# Reshaping a minibinder for a Mailhella DUF4851 protein

Our target is a DUF4851 domain-containing protein from Mailhella: MMRHTLFLLAFLAFSLPCTAMAQWSVLRGAGPEASFESTARPTVAVKASPELAVVAQGKMTVSLSTDSSFSGGAAGTVWYCLSAGENAQLAVALADAGSLYWHPGILATNLDFLPVLYSCGSDRPGSVTQRVFVRPVHLDPWMPAFAEKGAGWTAGVLVSQYVWIVDNGAGKLLVEYREPLASEGCPIVDDAELRAFVHRADTAFSARFGKNGDIDADSLVPYAWDRAGVSPRLLSVVLGSTMERPF

Our starting binder has 64 residues: MSDELEFLLALLKYVETLGSKFDEPRKKLEEIIEKLKKTGDPYSPEYKRDFREFKEDMKEAWDR

In silico complex, binder last:
């Protein structure tokens, strides 16, 4: 009985290449340690600081923007978790480009004309890029979902955006720490205030990467298909462009 | 299609709040919107080029 089970498992392992095994283990949802956990591609847990309470979670499709003449209508999948506190929000998104690859860097976004107040890091795979900018509320993919939950803002959003290009370029982990502004403009923020904001953003969450198998899939509550008011077109704009080959 | 027009209209509303030094990029965006209404094709090389030019005009206006 046990020998027959072992032979079946061994046979399946020999029949399935490593890439197939990775796909079978991919689950994204709320876990015991963090409100956003992914078992593979990549293995990661993103934990918001305790003052930020989850207001929405889900998965959705977005249209992918590409430079290829053949790629109209391509779609990606985004898993997201939105958290809010009194004067701050965190948005976590893991975006899968399917058979395409995310273009690295700020030049790949359709909103990259917004002034960047602070920039840190590298757009190389495996690194994080941090950018600070002001996003007007009506160009924000997340604000309708936050507003539906009573956490909406009306003018500008001061954003610290963290981007990892993951899964050999097919994945993008995007985390936004967000605070409200009284205006939609791009004011020159005092250097001390900017440094204080960056410090609050850097301490508002943790992202812990691991290996396949480090997160028990049975411990997750999987995200369901749900937009929760998230704007798919504006999210596609914020996620940026894709390409046919990895960076 | 209507999603791209909705995005462009939201973007126009934002640019209209920025003041007169952004008048040139605002007019470019208005032209892009009118052209997209006629063609219905947000994937064309012409649309991609026109939107790229709009973004460059926005960057220049901020630097002025």
């Amino acid at each position: 009985m046990m020998r027959h089970t072992l032979f079946l498992l061994a046979f399946l392992a020999f029949s399935l290449p490593c890439t197939a095994m990775a796909q079978w283990s991919v689950l994204r949802g709320a876990g015991p340690e963090a409100s956003f956990e992914s078992t593979a591609r990549p293995t990661v847990a993103v934990k918001a600081s305790p003052e930020l309470a989850v207001v929405a979670q889900g998965k959705m499709t977005v249209s992918l923007s590409t430079d290829s003449s053949f790629s109209g209508g391509a779609a990606g999948t985004v898993w997201y978790c939105l958290s809010a506190g009194e004067n701050a929000q965190l948005a976590v998104a893991l975006a899968d480009a399917g058979s395409l690859y995310w273009h690295p860097g700020i030049l790949a976004t359709n909103l990259d004309f917004l002034p960047v107040l602070y920039s840190c890091g590298s757009d190389r795979p495996g690194s994080v890029t941090q950018r600070v900018f002001v996003r007007p509320v009506h160009l924000d993919p997340w604000m309708p979902a936050f507003a539906e939950k009573g956490a909406g803002w009306t003018a500008g959003v001061l954003v610290s955006q963290y981007v990892w290009i993951v899964d050999n370029g097919a994945g993008k982990l995007l985390v936004e720490y967000r605070e409200p502004l009284a205006s939609e403009g791009c004011p020159i923020v005092d250097d001390a205030e900017l440094r204080a904001f960056v410090h609050r953003a850097d301490t508002a969450f943790s992202a812990r990467f691991g290996k396949n198998g480090d997160i028990d899939a049975d411990s997750l509550v999987p995200y369901a298909w749900d937009r929760a008011g998230v704007s798919p077109r504006l999210l596609s704009v914020v996620l940026g462009s894709t390409m046919e080959r990895p960076f | 299609m209507s999603d791209e027009l909705e995005f462009l209209l939201a973007l126009l509303k934002y640019v209209e709040t920025l003041g007169s030094k952004f008048d040139e990029p605002r007019k470019k965006l208005e032209e892009i919107i009118e052209k997209l209404k006629k063609t219905g094709d947000p994937y064309s090389p012409e649309y991609k080029r026109d939107f790229r030019e709009f973004k460059e005009d926005m960057k220049e206006a901020w630097d002025r």

The site spans target loops around Phe70 and Phe113 and helical patches around Leu139 and Arg233. The binder faces it mainly with helices 1 and 3. Every structure here is computed, and every verdict on binding is predicted from a modelled interface, not measured.

We compare each candidate with the reference, the best design so far. Mutated residues are always the binder's, and the partners they touch are the target's.

## Ala10→Gln + Lys48→Gln + Met58→Val

In helix 1, Ala10's backbone hydrogen-bonds to His138. In helix 3, Lys48 bonds to Thr66's backbone and Met58 rests against Phe113.

Predicted affinity falls. The model cannot place this binder reliably, so contacts offer no explanation.

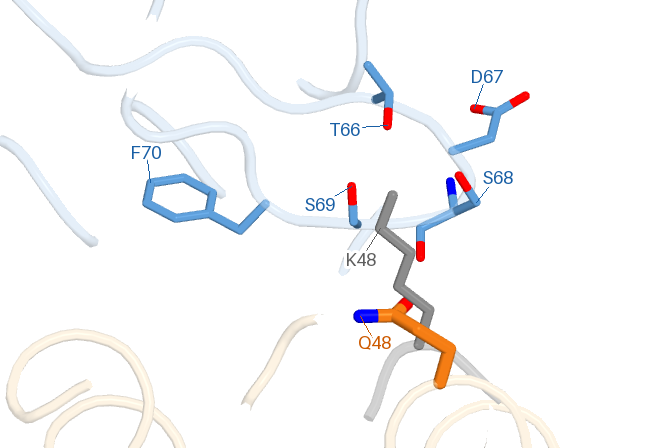
Lys48→Gln near target Thr66 and Ser68, with the old side chain gray, the new one orange and target residues blue. Here and below, any dashes link polar atoms that lie close in one sampled model; the description keeps to bonds found in a majority of the models.

## Asp3→Glu + Trp62→Phe

Near opposite ends of the binder, Asp3 touches Arg233, while Trp62 lies against Pro115 and Cys186.

Predicted affinity rises, and we keep both mutations. Glu3 still meets Arg233, and Phe62 sits against Phe113 and Pro115. A smaller ring may fit this nonpolar patch better, though the longer acid could also contribute.

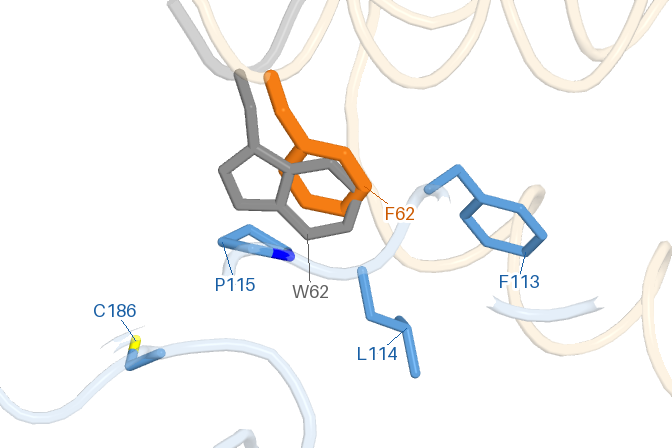
Trp62→Phe beside target Phe113, Pro115 and Cys186.

## Pro45→Gln + Lys55→Tyr + Met58→Val

Along helix 3, Pro45 has no lasting partner, Lys55 forms a salt bridge with Asp112, and both Lys55 and Met58 touch Phe113.

This candidate is far less likely to bind, by the model, and its placement is uncertain. Tyrosine cannot replace lysine's positive charge, which may be part of the cost.

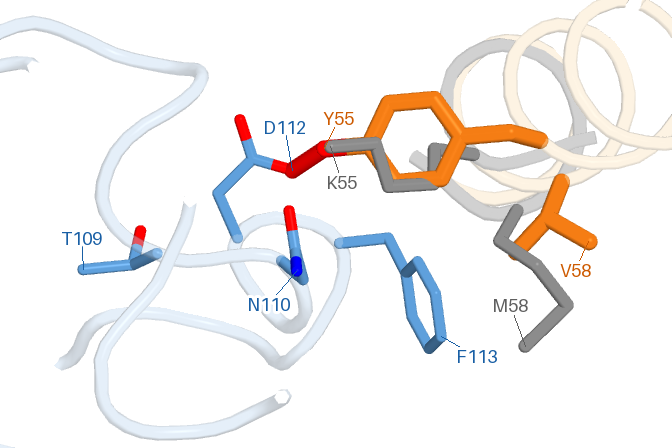
Lys55→Tyr + Met58→Val near target Asp112 and Phe113.

## Glu4→Asp + Lys59→Arg + Asp63→Ala

Glu4 pairs its charge with Arg233, Lys59 leans on Asp112 and Phe113, and Asp63 makes no consistent contact.

The mutations are predicted to strengthen binding, giving us a new reference. Asp4 keeps the salt bridge and adds Phe70, Arg59 gains a bridge to Asp112, and binder Tyr43 reaches Ser71. Ala63 has no steady partner. The added charge pair is a plausible reason, but it is not tested alone.

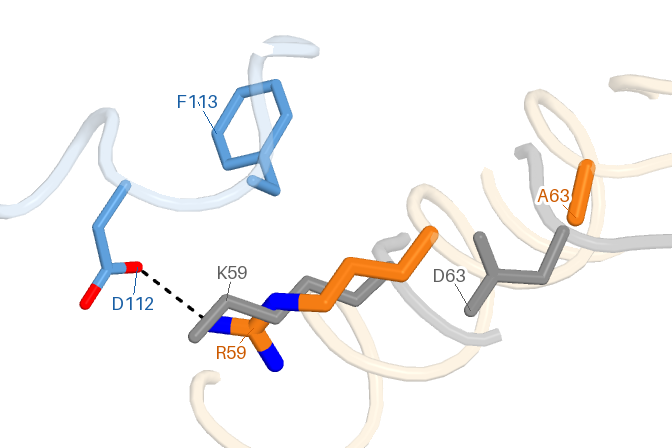
Lys59→Arg + Asp63→Ala with target Asp112 and Phe113.

## Glu31→Lys + Tyr43→Asn + Phe62→Arg

Glu31, in helix 2, has no regular partner. Tyr43, in a loop, touches Phe70 and Ser71 and bonds to Gly72's backbone. Phe62 rests on Pro115.

Predicted affinity falls sharply. Asn43 only grazes Ser71. Arg62 hydrogen-bonds to the backbones of Asp112 and Leu114, but binder Lys55 loses its salt bridge. The new bonds may not repay those losses.

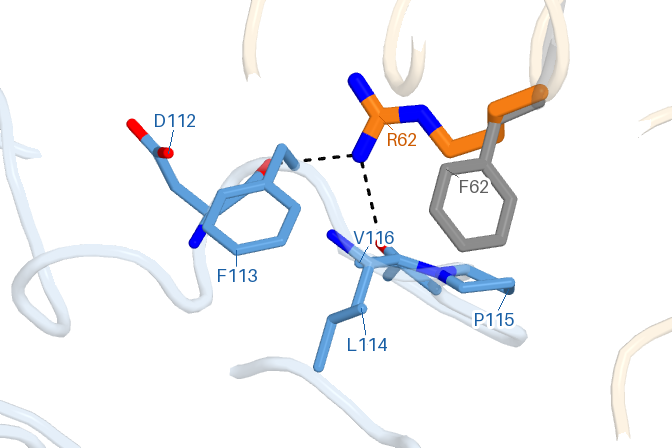
Phe62→Arg near target Asp112, Leu114 and Pro115, with the old binder overlaid on the new pose.

## Leu11→Ala + Tyr14→His + Lys48→Leu

Leu11 contacts Leu139, Tyr14 lies among Leu114, Pro136, His138 and Leu139, and Lys48 just brushes Ser69.

Binding is predicted to weaken greatly, and no dependable arrangement emerges. Shrinking two side chains beside target Leu139 may remove useful nonpolar surface.

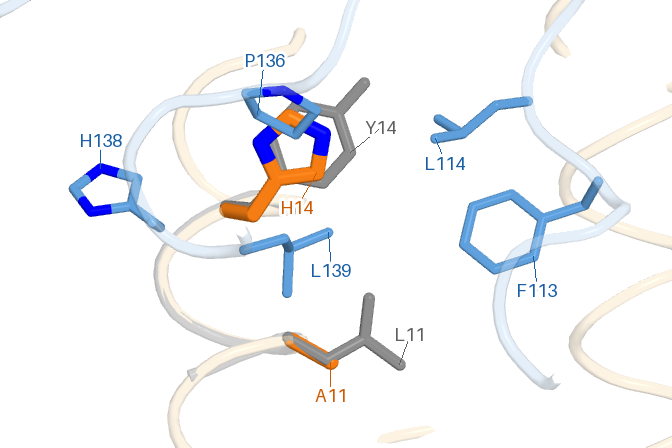
Tyr14→His + Leu11→Ala near target His138 and Leu139, with the variant overlaid on the earlier pose.

## Phe7→Gln + Tyr47→Gln + Arg59→Lys

Phe7 nestles among Phe70, Leu111, Leu234 and Val237. Tyr47 also meets Phe70, while Arg59 engages Asp112 and Phe113.

By the model, binding becomes much less likely. Without a trustworthy structure, we can only suspect that polar glutamines suit this greasy surface poorly.

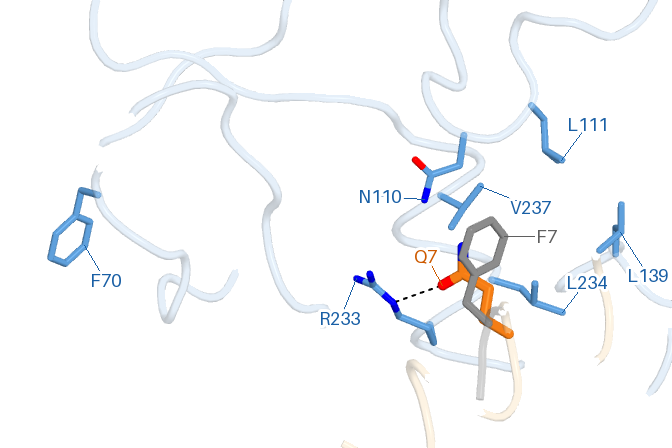
Phe7→Gln among target Phe70, Leu111, Leu234 and Val237.

## Asp4→Glu + Tyr43→Asn + Phe62→Arg

Asp4 meets Phe70 and Arg233, Tyr43 lies along the Phe70 loop, and Phe62 touches Pro115.

We see a large fall in predicted affinity. Glu4 keeps its salt bridge but leaves Phe70, and Asn43 skims Ser71. Arg62 again bonds to the target backbone while binder Lys55 loses its bridge. That repetition points toward the two shared mutations without separating them.

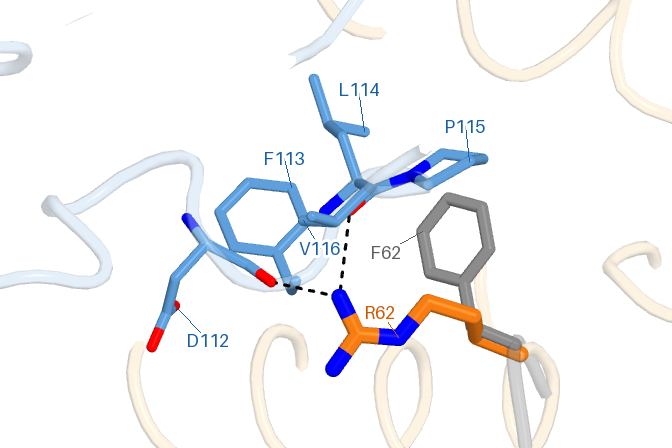
Phe62→Arg beside target Asp112, Phe113 and Leu114, with the old binder superimposed on the new pose.

## Asp4→Tyr + Ala10→Leu + Lys13→Gln

In helix 1, Asp4 bridges to Arg233, Ala10 lightly touches His138 and Leu139, and Lys13 rests against His138.

This set is predicted to weaken binding. Leu10 and Gln13 both contact His138, and Tyr4 retains Phe70. The bridge to Arg233 is gone, however, making the missing negative charge a likely contributor.

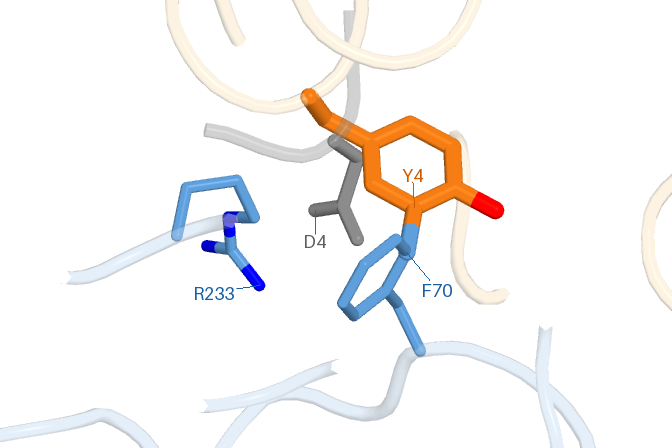
Asp4→Tyr with target Phe70 and Arg233.

## Glu3→Tyr + Ala10→Arg + Leu11→Glu

Glu3 lies against Arg233, Ala10 sits at the edge of His138 and Leu139, and Leu11 touches Leu139.

Predicted affinity falls steeply, with no convincing placement. Two new charges beside a nonpolar target leucine could be costly to bury.

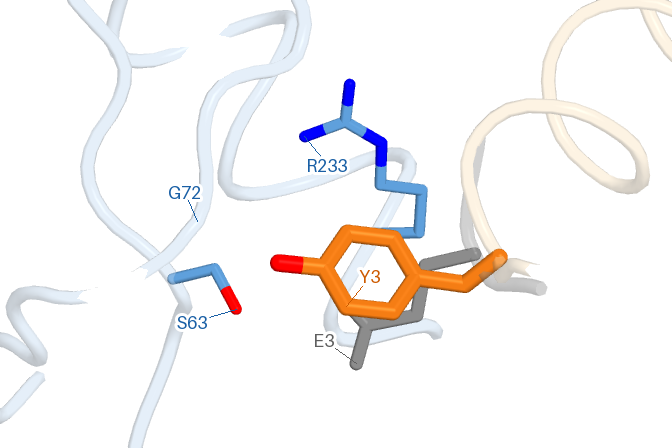
Glu3→Tyr near target Ser63 and Arg233, with the variant superimposed on the earlier pose.

## Asp4→Val + Lys48→Thr + Phe62→Tyr

Here Asp4 pairs with Arg233, Lys48 grazes Ser69, and Phe62 meets Pro115.

The model rates this candidate less likely to bind. Val4 touches only Phe70, Thr48 brushes Asp67, and Tyr62 stays on Pro115. Binder Phe7 also loses Leu234. Once again, giving up the Arg233 salt bridge may matter.

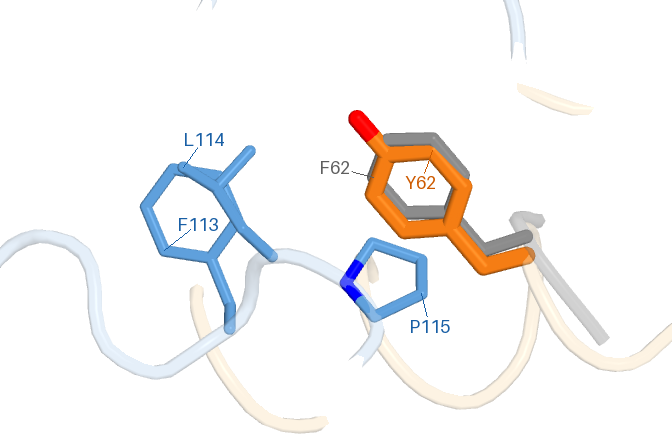
Phe62→Tyr beside target Phe113, Leu114 and Pro115.

## Tyr14→Ser + Tyr43→Asn + Tyr47→Ile

Tyr14 contacts Leu114, Pro136, His138 and Leu139. Tyr43 runs along Phe70, Ser71 and Gly72, and Tyr47 touches Phe70.

Predicted affinity rises sharply, and all three mutations enter the reference. Ser14 retains Pro136 and Leu139, and Ile47 retains Phe70. Asn43 now hydrogen-bonds to Thr66, Ser68 and Ser71's backbone. Elsewhere in the binder, Asp4 gains bonds to Ser71 and Phe62 reaches Leu114, although Phe7 loses Leu111 and Leu234.

Recall that Asn43 hardly touches the target in two earlier candidates, both carrying Arg62. Perhaps smaller residues at 14 and 47, with Phe62 intact, let the binder settle where asparagine can reach the polar loop.

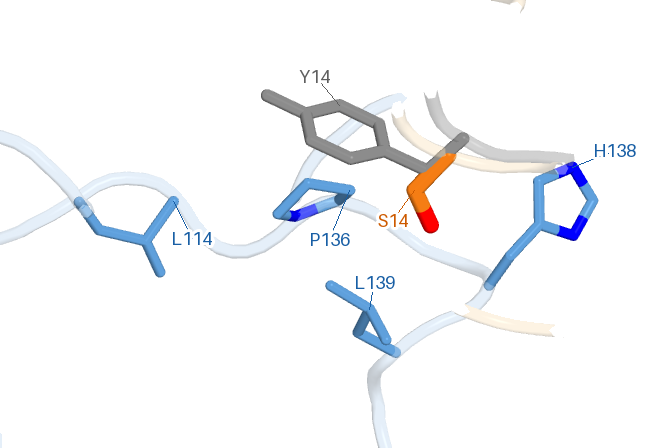
Tyr14→Ser among target Leu114, Pro136, His138 and Leu139.

## Lys13→Arg + Phe51→Leu + Phe62→Tyr

Lys13 touches His138, Phe51 in helix 3 covers Ser69 and Phe70, and Phe62 meets Leu114 and Pro115.

Binding is predicted to weaken. Arg13 gains a hydrogen bond to His138, but Leu51 loses Ser69, and Tyr62 trades Leu114 for Phe113. Binder Asn43, Ile47 and Lys48 also shed contacts, suggesting a looser hold on the target's Phe70 loop.

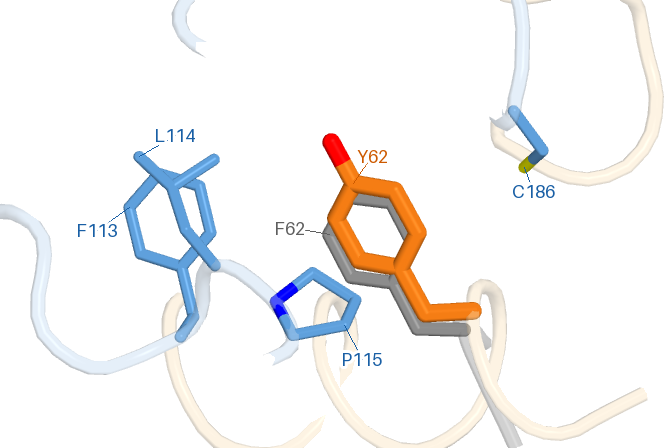
Phe62→Tyr with target Phe113, Leu114, Pro115 and Cys186.

## Phe7→Thr + Ile47→Leu + Phe62→Val

Phe7 contacts Phe70 and Val237, Ile47 shares Phe70, and Phe62 covers Leu114 and Pro115.

This candidate is much less likely to bind, by the model, which finds no reliable fit. Short, branched side chains may fail to fill the space left by two rings.

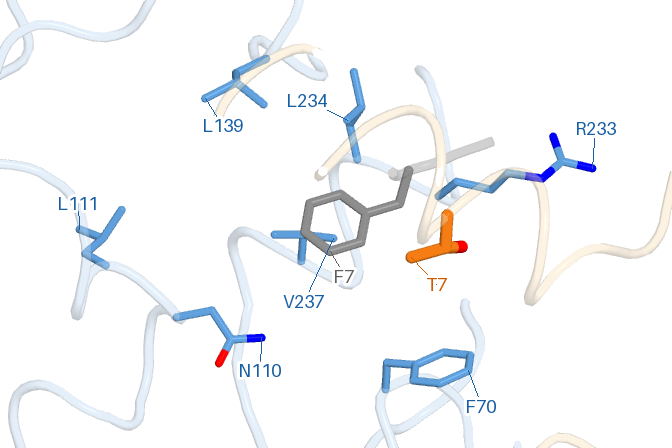
Phe7→Thr near target Phe70 and Val237.

## Leu8→Asp + Pro42→Lys + Lys55→Ile

Leu8 and the loop residue Pro42 both touch Phe70. Lys55 bonds to Thr109's backbone, bridges to Asp112 and rests on Phe113.

Predicted affinity falls a long way, leaving the geometry uncertain. Putting charges beside target Phe70 and removing one beside Asp112 could both hurt.

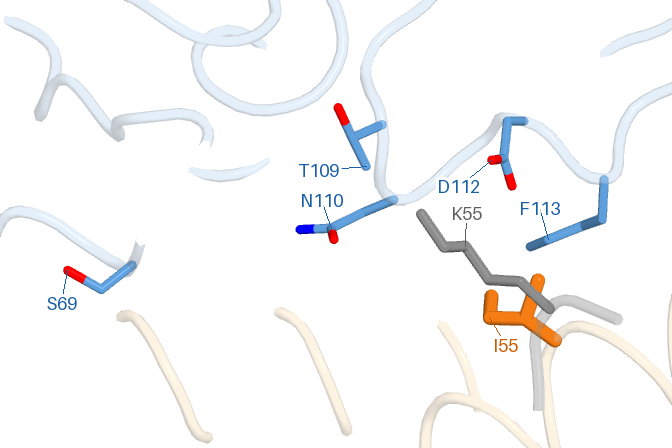
Lys55→Ile near target Thr109, Asp112 and Phe113.

## Phe7→Leu + Lys13→Leu + Asn43→Thr

Phe7 spans Phe70 and Val237, Lys13 touches His138, and Asn43 bonds to Thr66, Ser68 and Ser71.

The model predicts weaker binding. Leu13 keeps His138, but Leu7 loses Phe70, Thr43 finds no lasting partner, and binder Asp4 loses a bond to Ser71. Reduced contact with that target loop is the likely cost.

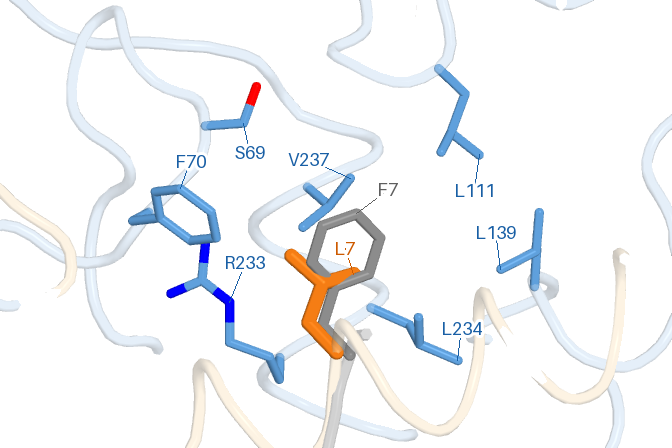
Phe7→Leu with target Phe70, Leu234 and Val237.

## What this target wants

The best design combines Asp3→Glu + Glu4→Asp + Tyr14→Ser + Tyr43→Asn + Tyr47→Ile + Lys59→Arg + Trp62→Phe + Asp63→Ala. Its interface is confidently modelled, and its predicted affinity is far above the starting binder's.

Here is its sequence: MSEDLEFLLALLKSVETLGSKFDEPRKKLEEIIEKLKKTGDPNSPEIKRDFREFKEDMREAFAR

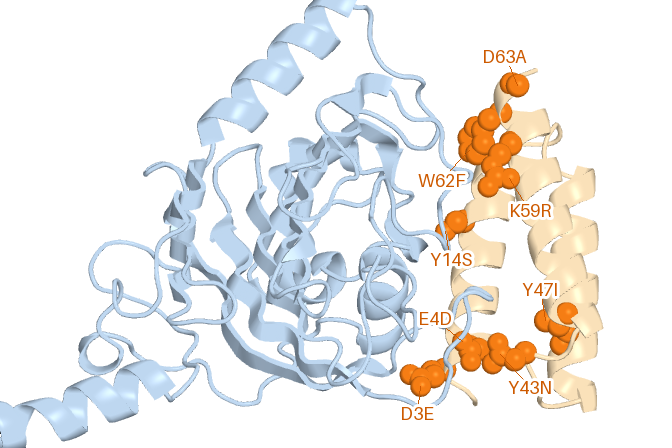
The final complex, with the target pale blue, the binder pale orange and side chains changed from the start as orange spheres.

The predictions favor surrounding target Phe70 with nonpolar binder residues: Phe7, Leu8, Pro42, Ile47 and Phe51. Nearby, binder Asn43 supplies hydrogen bonds, at least when Ser14 and Ile47 accompany it. They also favor complementary charges, with Asp4 facing target Arg233, and Lys55 and Arg59 facing target Asp112. Nonpolar Leu11, Met58 and Phe62 cover target Leu139, Phe113 and Pro115, respectively.

Because the mutations come in groups, each positional preference is an inference. Still, the predictions argue against shrinking binder Phe7, putting charges at 8 or 11, removing them at 4 or 55, and replacing Phe62 with arginine, tyrosine or valine.